A nanobody against an AlpA family transcriptional regulator

The target is an AlpA family transcriptional regulator from Succinatimonas hippei, or possibly one domain of it. All structures here are computed, and whether a substitution strengthens, weakens or preserves binding is likewise decided by calculation, not measurement.

Target sequence: MPKEKLLRPKQTAEMLGCGVSTLWRWVKTLDNFPQPKKISSKITVWKESDLLSWIEQKFSKDEFHA

Starting nanobody: QVQLVESGGGLVQAGGSLRLSCAVSGRTSSVLMVGWFRQAPGKEREFVATILWSSGSTLYADSVKGRFTISRDTAKNMVFLQMNSLKIEDTALYYCAVAERFGLGRQRSESAYAYWGQGTQVTVSS

Backbone model:
């Protein structure tokens, strides 16, 4: 059974093709954007499955307002 | 590092079919999308099709919709482009490319794709 992969902020930003500051802005501003989980006071992660689901939802879009 | 090798190009009459293959190797666990682009002589390289590795969802350029089908075989790390009803305008050097990053809104853009094959020539004759 494959394990759920967890990504830290930098890994998540890399997967999404954005900077870390943009990632945190998206957490606050984008509709239905995957929300991170704190697993300790210093460690925040995303589930890879949540990120892939969001990517699937956005995959067909051609343009994005910067 | 990801390596890409295209094959299946050749000379074909208009109305005919070809199937292109792209073998993906190296750090394949980081592959997010695999796409096909093409470049005709004297023209800029243009998007043809892309597939999301995780789900198999596809996108196509309008000029190829209904004629071309992109597919993947995750067990063999292969991507295919089935090209039907070929036109003279489809003559080009065809590249496969890998994106390791999503690049929101850039799925059809070369800039989203970090690794490229050397290309395979498709020539459609009248």
């Amino acid at each position: 059974m494959p394990k759920e992969k967890l990504l830290r902020p930098k890994q998540t930003a890399e997967m999404l093709g954005c900077g870390v500051s943009t990632l945190w802005r998206w957490v606050k501003t984008l509709d239905n954007f995957p929300q991170p989980k704190k697993i300790s006071s210093k460690i925040t992660v995303w589930k890879e499955s949540d990120l892939l689901s969001w990517i699937e939802q956005k995959f067909s879009k051609d343009e994005f307002h910067a | 590092q990801v390596q890409l090798v295209e094959s299946g190009g050749g000379l074909v009459q208009a109305g005919g079919s070809l199937r292109l293959s792209c073998a993906v190797s190296g750090r394949t666990s980081s592959v997010l999308m695999v796409g096909w682009f093409r470049q005709a002589p004297g023209k800029e390289r243009e998007f043809v099709a892309t597939i999301l590795w995780s789900s198999g969802s596809t996108l196509y350029a309008d000029s190829v919709k209904g004629r071309f089908t992109i597919s993947r075989d995750t067990a063999k790390n292969m991507v295919f482009l089935q090209m039907n009803s070929l036109k003279i305008e489809d003559t080009a050097l065809y590249y496969c490319a890998v994106a390791e990053r999503f690049g929101l809104g850039r799925q059809r853009s070369e800039s989203a794709y970090a690794y490229w094959g050397q290309g395979t020539q498709v020539t459609v004759s009248s």

Residues are numbered sequentially along each chain, not by an antibody scheme. The starting design, our first lead, sits against the target helix spanning Leu52 to Ser60. Binder Met33 in CDR1 and Thr50, Leu52, Ser57 and Leu59 in CDR2 surround target Phe59, while binder Ser55 and Ser57 hydrogen-bond to target Glu56. In CDR3, Phe102 lies among target Leu16, Trp54, Ile55, Lys58 and Phe59, and Arg108 forms a salt bridge with target Asp62.

Step 1 is p.Gly105Ser in CDR3. The predicted affinity it confers trails that of the current lead by a wide margin. Binder Gly105 only grazes target Phe64, and with serine there the complex cannot be modelled reliably. So faint a contact does not explain the loss; the loop may need glycine's backbone freedom or its lack of bulk.

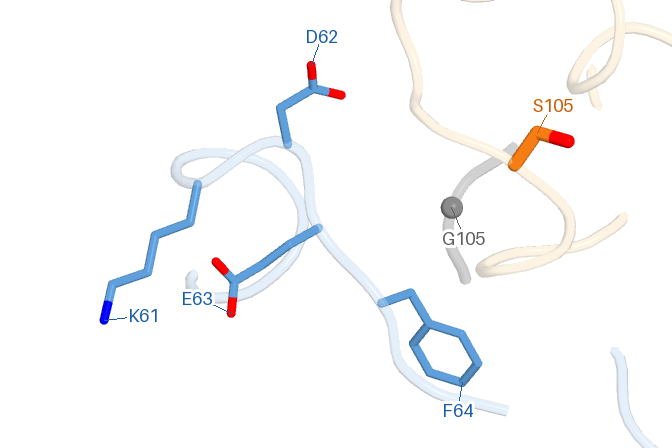
Close-up of p.Gly105Ser near target Lys61 to Phe64, with the old side chain gray, the new one orange and target residues blue. Throughout, dashed lines are the polar contacts of just the one model drawn; some don't hold up in repeat predictions, and the text doesn't count them.

Step 2 pairs p.Gly105Leu with p.Arg108Glu. As a result, predicted affinity decreases sharply, and no dependable pose emerges. Glutamate puts a negative charge where binder Arg108 paired with target Asp62, which could be repulsive. Gly105 is also replaced, however, and that may be enough by itself.

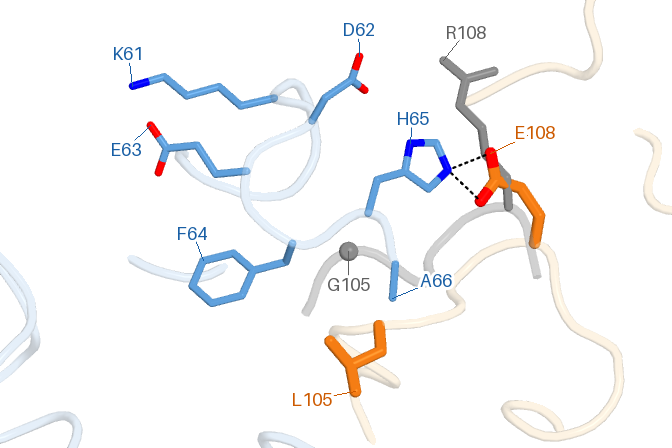
Close-up of p.Gly105Leu and p.Arg108Glu with target Lys61 to Ala66.

Step 3 is p.Ser57Ala in CDR2. For this variant, the computed strength of binding persists at about the same level. Alanine still rests against target Phe59 but has no hydroxyl for target Glu56, and binder Ser55 loses its hydrogen bond to that glutamate too. These bonds appear to add little, perhaps because water can replace them. The starting design remains the lead.

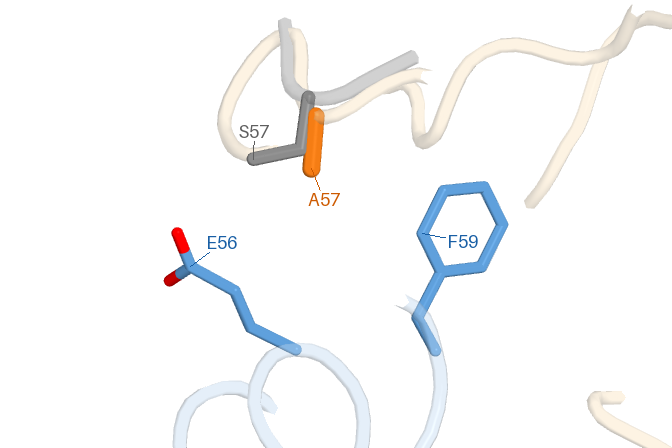
Close-up of p.Ser57Ala with target Glu56 and Phe59.

Step 4 is p.Arg101Gln in CDR3. With it in place, predicted binding stays roughly level. Arginine lay against target Gly17; glutamine keeps that contact, reaches target Glu14 and hydrogen-bonds to its backbone. The positive charge seems dispensable, but the new bond brings no clear gain and the lead is unchanged.

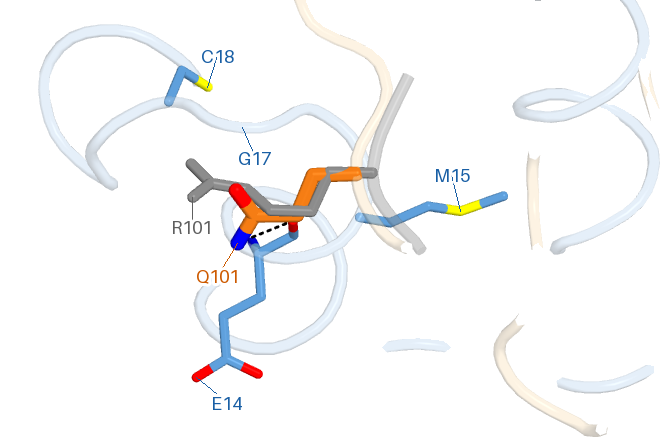
Close-up of p.Arg101Gln with target Glu14, Met15, Gly17 and Cys18.

Step 5 combines p.Ser55His, p.Ser57Thr, p.Arg101Gln and p.Leu104Met. Their predicted affinity exceeds that of the current lead, and all four are carried forward. Binder His55 trades serine's hydrogen bond for contact with target Leu52 and Glu56. Binder Thr57 keeps both the bond to target Glu56 and the contact with target Phe59, and binder Gln101 again bonds to the backbone of target Glu14. Binder Met104 retains target Trp26 and Trp54 but gives up leucine's contacts with Lys58 and Phe64. Since the glutamine was neutral alone, fuller coverage of the helix by CDR2 or methionine's flexibility may be responsible, though neither is isolated.

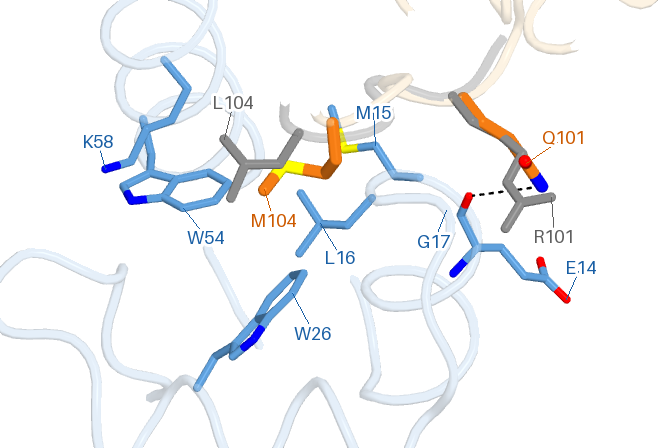
Close-up of p.Leu104Met and p.Arg101Gln with target residues including Glu14, Gly17, Trp26 and Trp54.

Step 6 is p.Phe102Pro. As a result, modelled affinity decreases steeply, leaving no trustworthy pose. Binder Phe102 fills a largely hydrophobic patch on the target and makes a backbone hydrogen bond with target Met15. Proline lacks both the aromatic ring and a backbone NH, so it probably disrupts the packing and the bonding together.

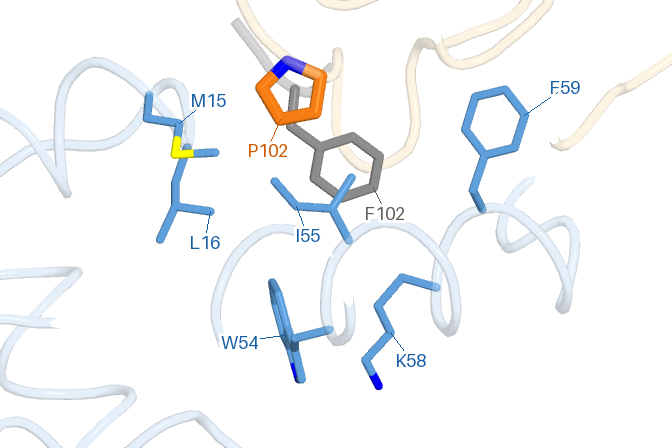
Close-up of p.Phe102Pro with target Met15, Leu16, Trp54, Ile55, Lys58 and Phe59.

Step 7 brings p.Thr57Asn, p.Gln101Met, p.Met104Leu and p.Arg108Asn. For this variant, the predicted strength of binding shrinks greatly, and its placement is uncertain. The side chains that bonded to target Glu56 and Glu14 are both replaced, as is the methionine against target Trp26 and Trp54. Binder Arg108 only brushes target Asp62 in the current lead, and the starting design accommodated Leu104, so there is no obvious single cause.

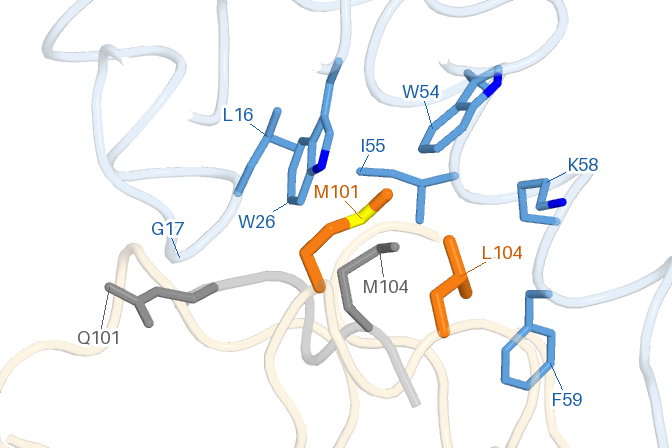
Close-up of p.Met104Leu and p.Gln101Met with target residues including Leu16, Gly17, Trp26 and Trp54.

Step 8 is p.Ser54Asn in CDR2. With it in place, computed binding falls far, and the model settles on no credible arrangement. Binder Ser54 sits against target Leu52. A larger polar amide may fit poorly beside that hydrophobic side chain, or may distort the CDR2 turn.

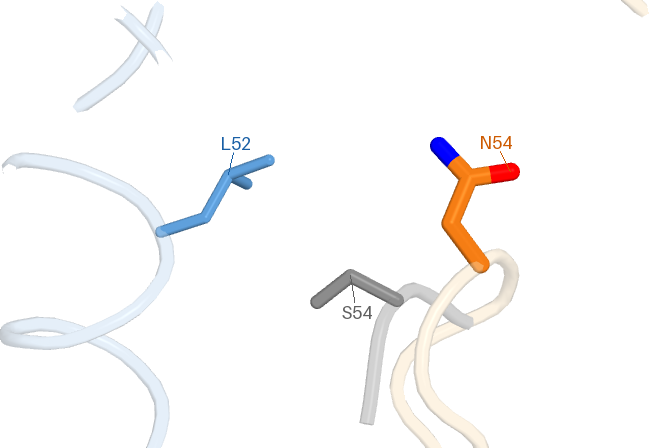
Close-up of p.Ser54Asn with target Leu52.

Step 9 is p.Gly103Pro in CDR3. The predicted affinity it confers exceeds that of the current lead, which this variant replaces. Binder Gly103 had a backbone hydrogen bond to target Leu16 at the start, but by now has no lasting target contact, and proline makes none either. Binder Phe102 even loses its contact with target Leu16. Contacts therefore do not explain the gain; proline may stiffen the loop in a shape suited to binding.

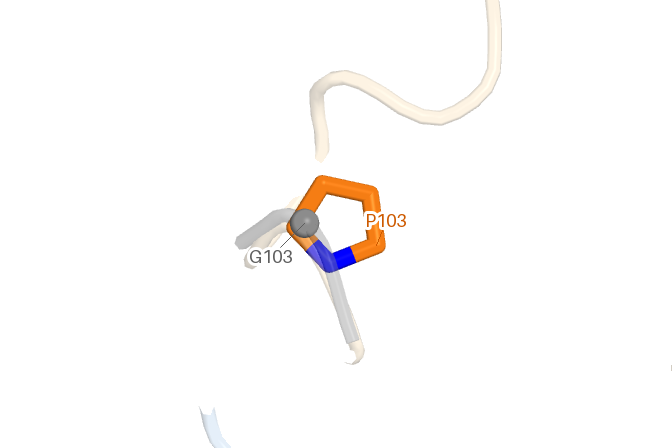
Close-up of p.Gly103Pro, with no target residue near enough to be drawn.

Step 10 is p.Leu32Tyr in CDR1. As a result, predicted affinity decreases heavily, with no reliable bound structure. Binder Leu32 meets target Ile55 in a simple aliphatic contact. Tyrosine's longer, rigid ring and its hydroxyl are probably too much for that space.

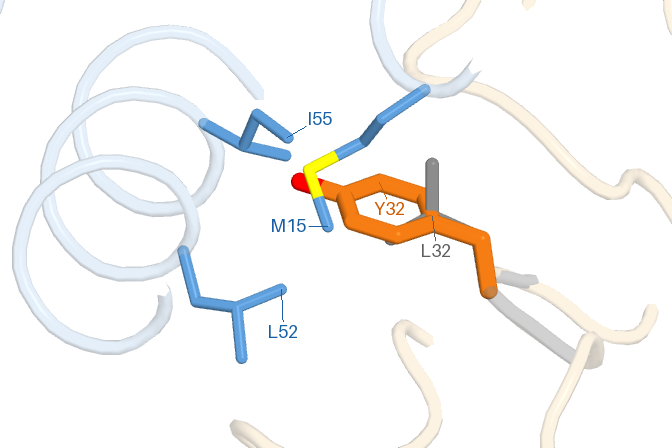
Close-up of p.Leu32Tyr laid onto the earlier design's pose, with target Met15, Leu52 and Ile55.

Step 11 joins p.His55Tyr, p.Gln101Phe, p.Phe102Leu and p.Arg106Lys. For this variant, the computed strength of binding shrinks drastically, and the pose is unresolved. Bulkier rings replace the histidine on target Leu52 and Glu56 and the glutamine bonded to target Glu14, while lysine shortens the side chain beside target Glu63. Leucine may underfill the space that binder Phe102 occupies by target Trp54, Ile55 and Lys58, but the four effects cannot be separated.

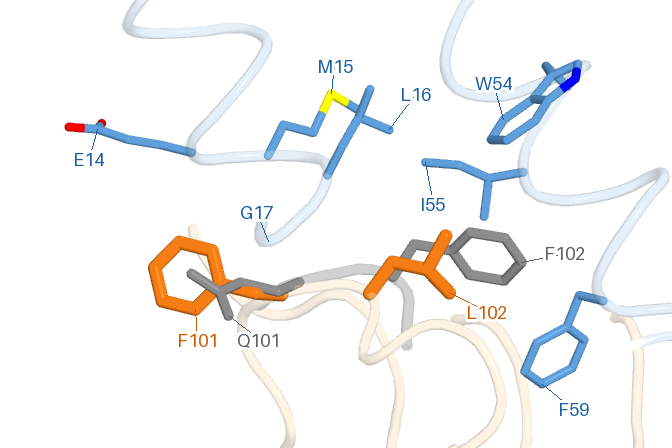
Close-up of p.Phe102Leu and p.Gln101Phe with target residues including Glu14, Met15, Trp54 and Ile55.

Step 12 pairs p.Gly105Ala with p.Gln107Ile. With these in place, predicted binding falls a long way, and no convincing complex forms. Binder Gly105 skims target Lys61 to Phe64, where even a methyl group might be unwelcome. Isoleucine also cannot make the side-chain hydrogen bond that binder Gln107 offers the backbone of target Phe59. Either could account for the loss.

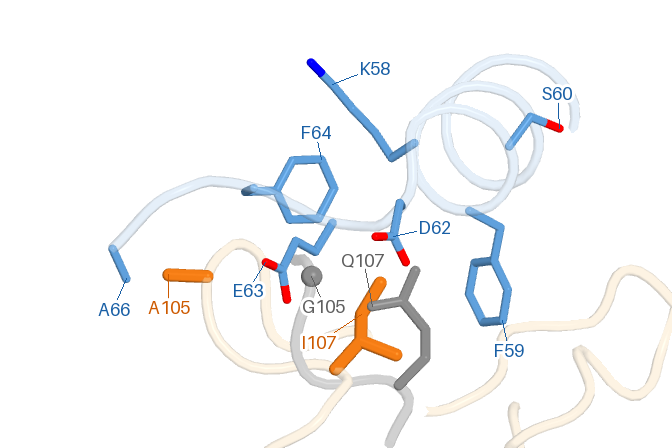
Close-up of p.Gln107Ile and p.Gly105Ala with target residues including Phe59, Asp62, Glu63 and Phe64.

Step 13 combines p.Leu52Ile, p.Met104Leu, p.Arg106Tyr and p.Gln107Ala. Their predicted affinity trails that of the current lead badly, without a dependable pose. Binder Leu52 lies across target Ile55, Glu56 and Phe59, and binder Met104 now reaches target Leu16, Trp26, Trp54 and Phe64; differently branched side chains may fit less well. The charge beside target Glu63 and the amide bonded to target Phe59 also disappear, so the cost may be shared.

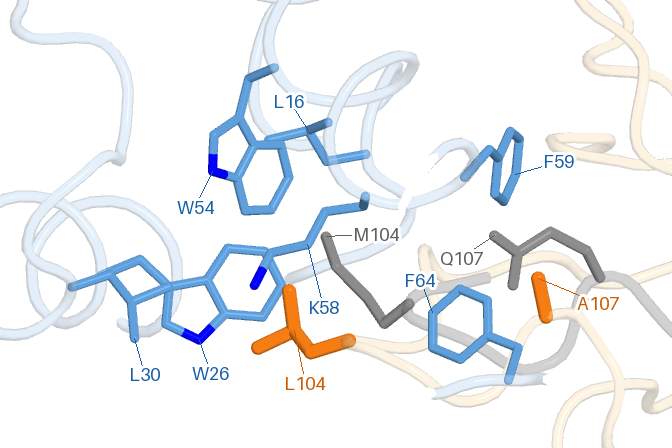
Close-up of p.Met104Leu and p.Gln107Ala with target residues including Leu16, Trp26, Trp54, Phe59 and Phe64.

Step 14 is p.Arg106Thr in CDR3. As a result, predicted affinity decreases. Arginine lies against target Glu63, whereas threonine makes no sustained target contact. Elsewhere, binder Leu32 shifts from target Ile55 to Met15, binder Phe102 loses target Trp54 and binder Met104 loses target Leu16. New contacts from binder Gln101 to target Glu14 and from binder Gln107 to the target Lys61 backbone do not compensate. A long, positive side chain plausibly helps hold the loop by this acidic stretch.

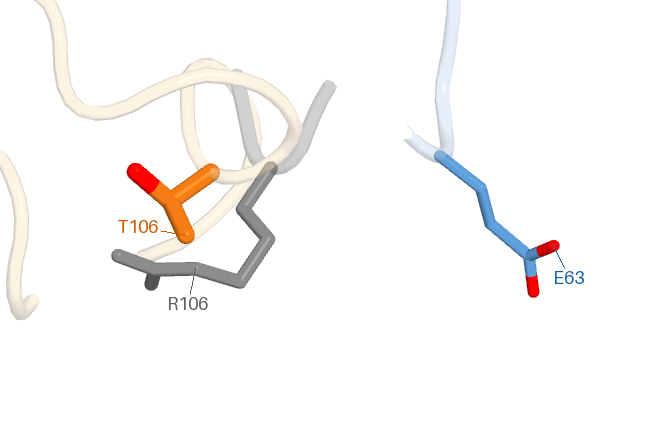
Close-up of p.Arg106Thr with target Glu63.

Step 15 pairs p.Met33Ile in CDR1 with p.Leu59Arg in CDR2. For this variant, the predicted strength of binding grows, and it becomes the current lead. Binder Ile33 touches target Phe59 as methionine did. Binder Arg59 keeps leucine's contact with that ring, then extends to hydrogen-bond with the backbone of target Ser60 and form a salt bridge with target Asp62. Binder Gln107 also bonds to target Asp62, and binder Phe102 gains target Leu16 and Phe64. In exchange, binder Leu52 loses target Ile55, and binder Met104 loses target Leu16 and Trp54. Arginine's greasy stem and charged tip make it the likelier contributor, although it is not tested alone.

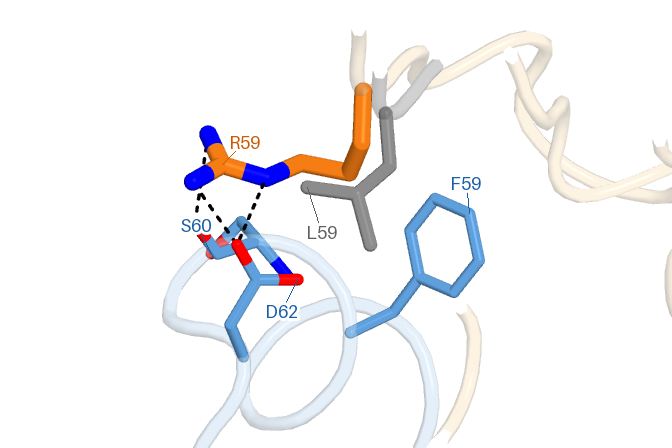
Close-up of p.Leu59Arg with target Phe59, Ser60 and Asp62.

Step 16 brings p.Leu52Ile, p.Ser54Gly, p.Phe102Asp and p.Gly105Leu. With these in place, modelled binding falls severely, and the binder cannot be placed with any assurance. Aspartate puts a charge into the hydrophobic site of binder Phe102, and leucine adds bulk beside target Asp62 to Phe64. Both look costly, though the CDR2 changes against target Leu52, Glu56 and Phe59 may contribute.

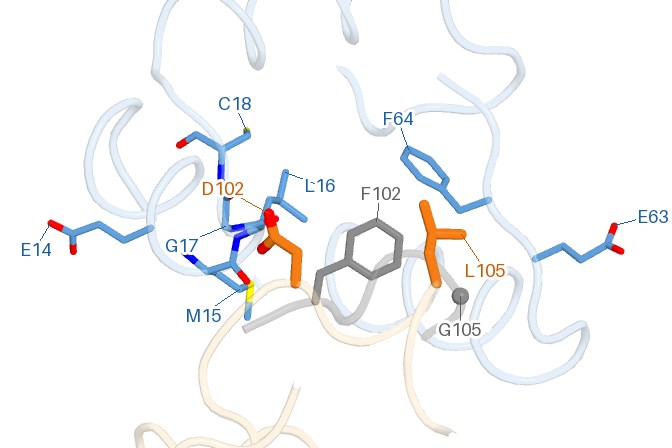
Close-up of p.Phe102Asp and p.Gly105Leu laid onto the earlier design's pose, with target residues including Met15, Leu16, Glu63 and Phe64.

Step 17 pairs p.Thr57Lys with p.Glu100Asp. Their predicted affinity roughly equals that of the current lead, which is retained. Binder Lys57 turns threonine's hydrogen bond with target Glu56 into a salt bridge and bonds to target Ser60, while binder Asp100 grazes target Met15 as glutamate did. Binder Arg59 and Gln107 gain bonds to the target backbone but loosen their hold on target Asp62, and binder Leu32 moves from target Ile55 to Met15. The gains and losses may simply cancel.

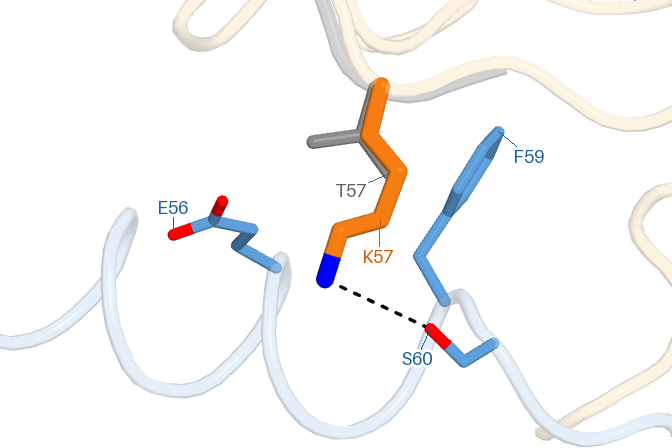
Close-up of p.Thr57Lys with target Glu56, Phe59 and Ser60.

The best design is the lead from step 15, carrying p.Met33Ile, p.Ser55His, p.Ser57Thr, p.Leu59Arg, p.Arg101Gln, p.Gly103Pro and p.Leu104Met. It is predicted to bind far better than the starting design, and its interface is modelled with confidence.

Final nanobody: QVQLVESGGGLVQAGGSLRLSCAVSGRTSSVLIVGWFRQAPGKEREFVATILWSHGTTRYADSVKGRFTISRDTAKNMVFLQMNSLKIEDTALYYCAVAEQFPMGRQRSESAYAYWGQGTQVTVSS

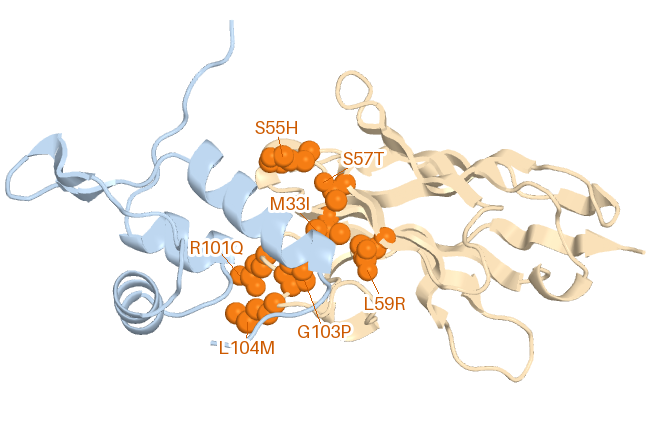
The whole final complex, with the target pale blue, the binder pale orange and side chains that differ from the start as orange spheres.

The predictions favor a binder that covers the target's hydrophobic surface and meets its acidic loop with positive charge. Binder Phe102 supplies an aromatic ring amid target Leu16, Trp54, Ile55 and Phe64, with a backbone bond to target Met15, and binder Met104 adds a flexible hydrophobic contact with target Trp26 and Phe64. Binder Ile33, Thr50, Leu52, Thr57 and Arg59 enclose target Phe59. Binder Arg59, Gln107 and Arg108 converge on target Asp62, and arginine is preferred to threonine at binder position 106. The predictions also favor proline at binder position 103, glycine at 105, a small serine at 54 and leucine at 32.

They disfavor replacing binder Phe102 or Gly105 and adding bulk at binder position 32 or 54. An acid facing target Asp62 looks unwise too, though it was never tried alone. Binder positions 57 and 101 accept some variation, and extra polar contacts there bring no clear predicted gain.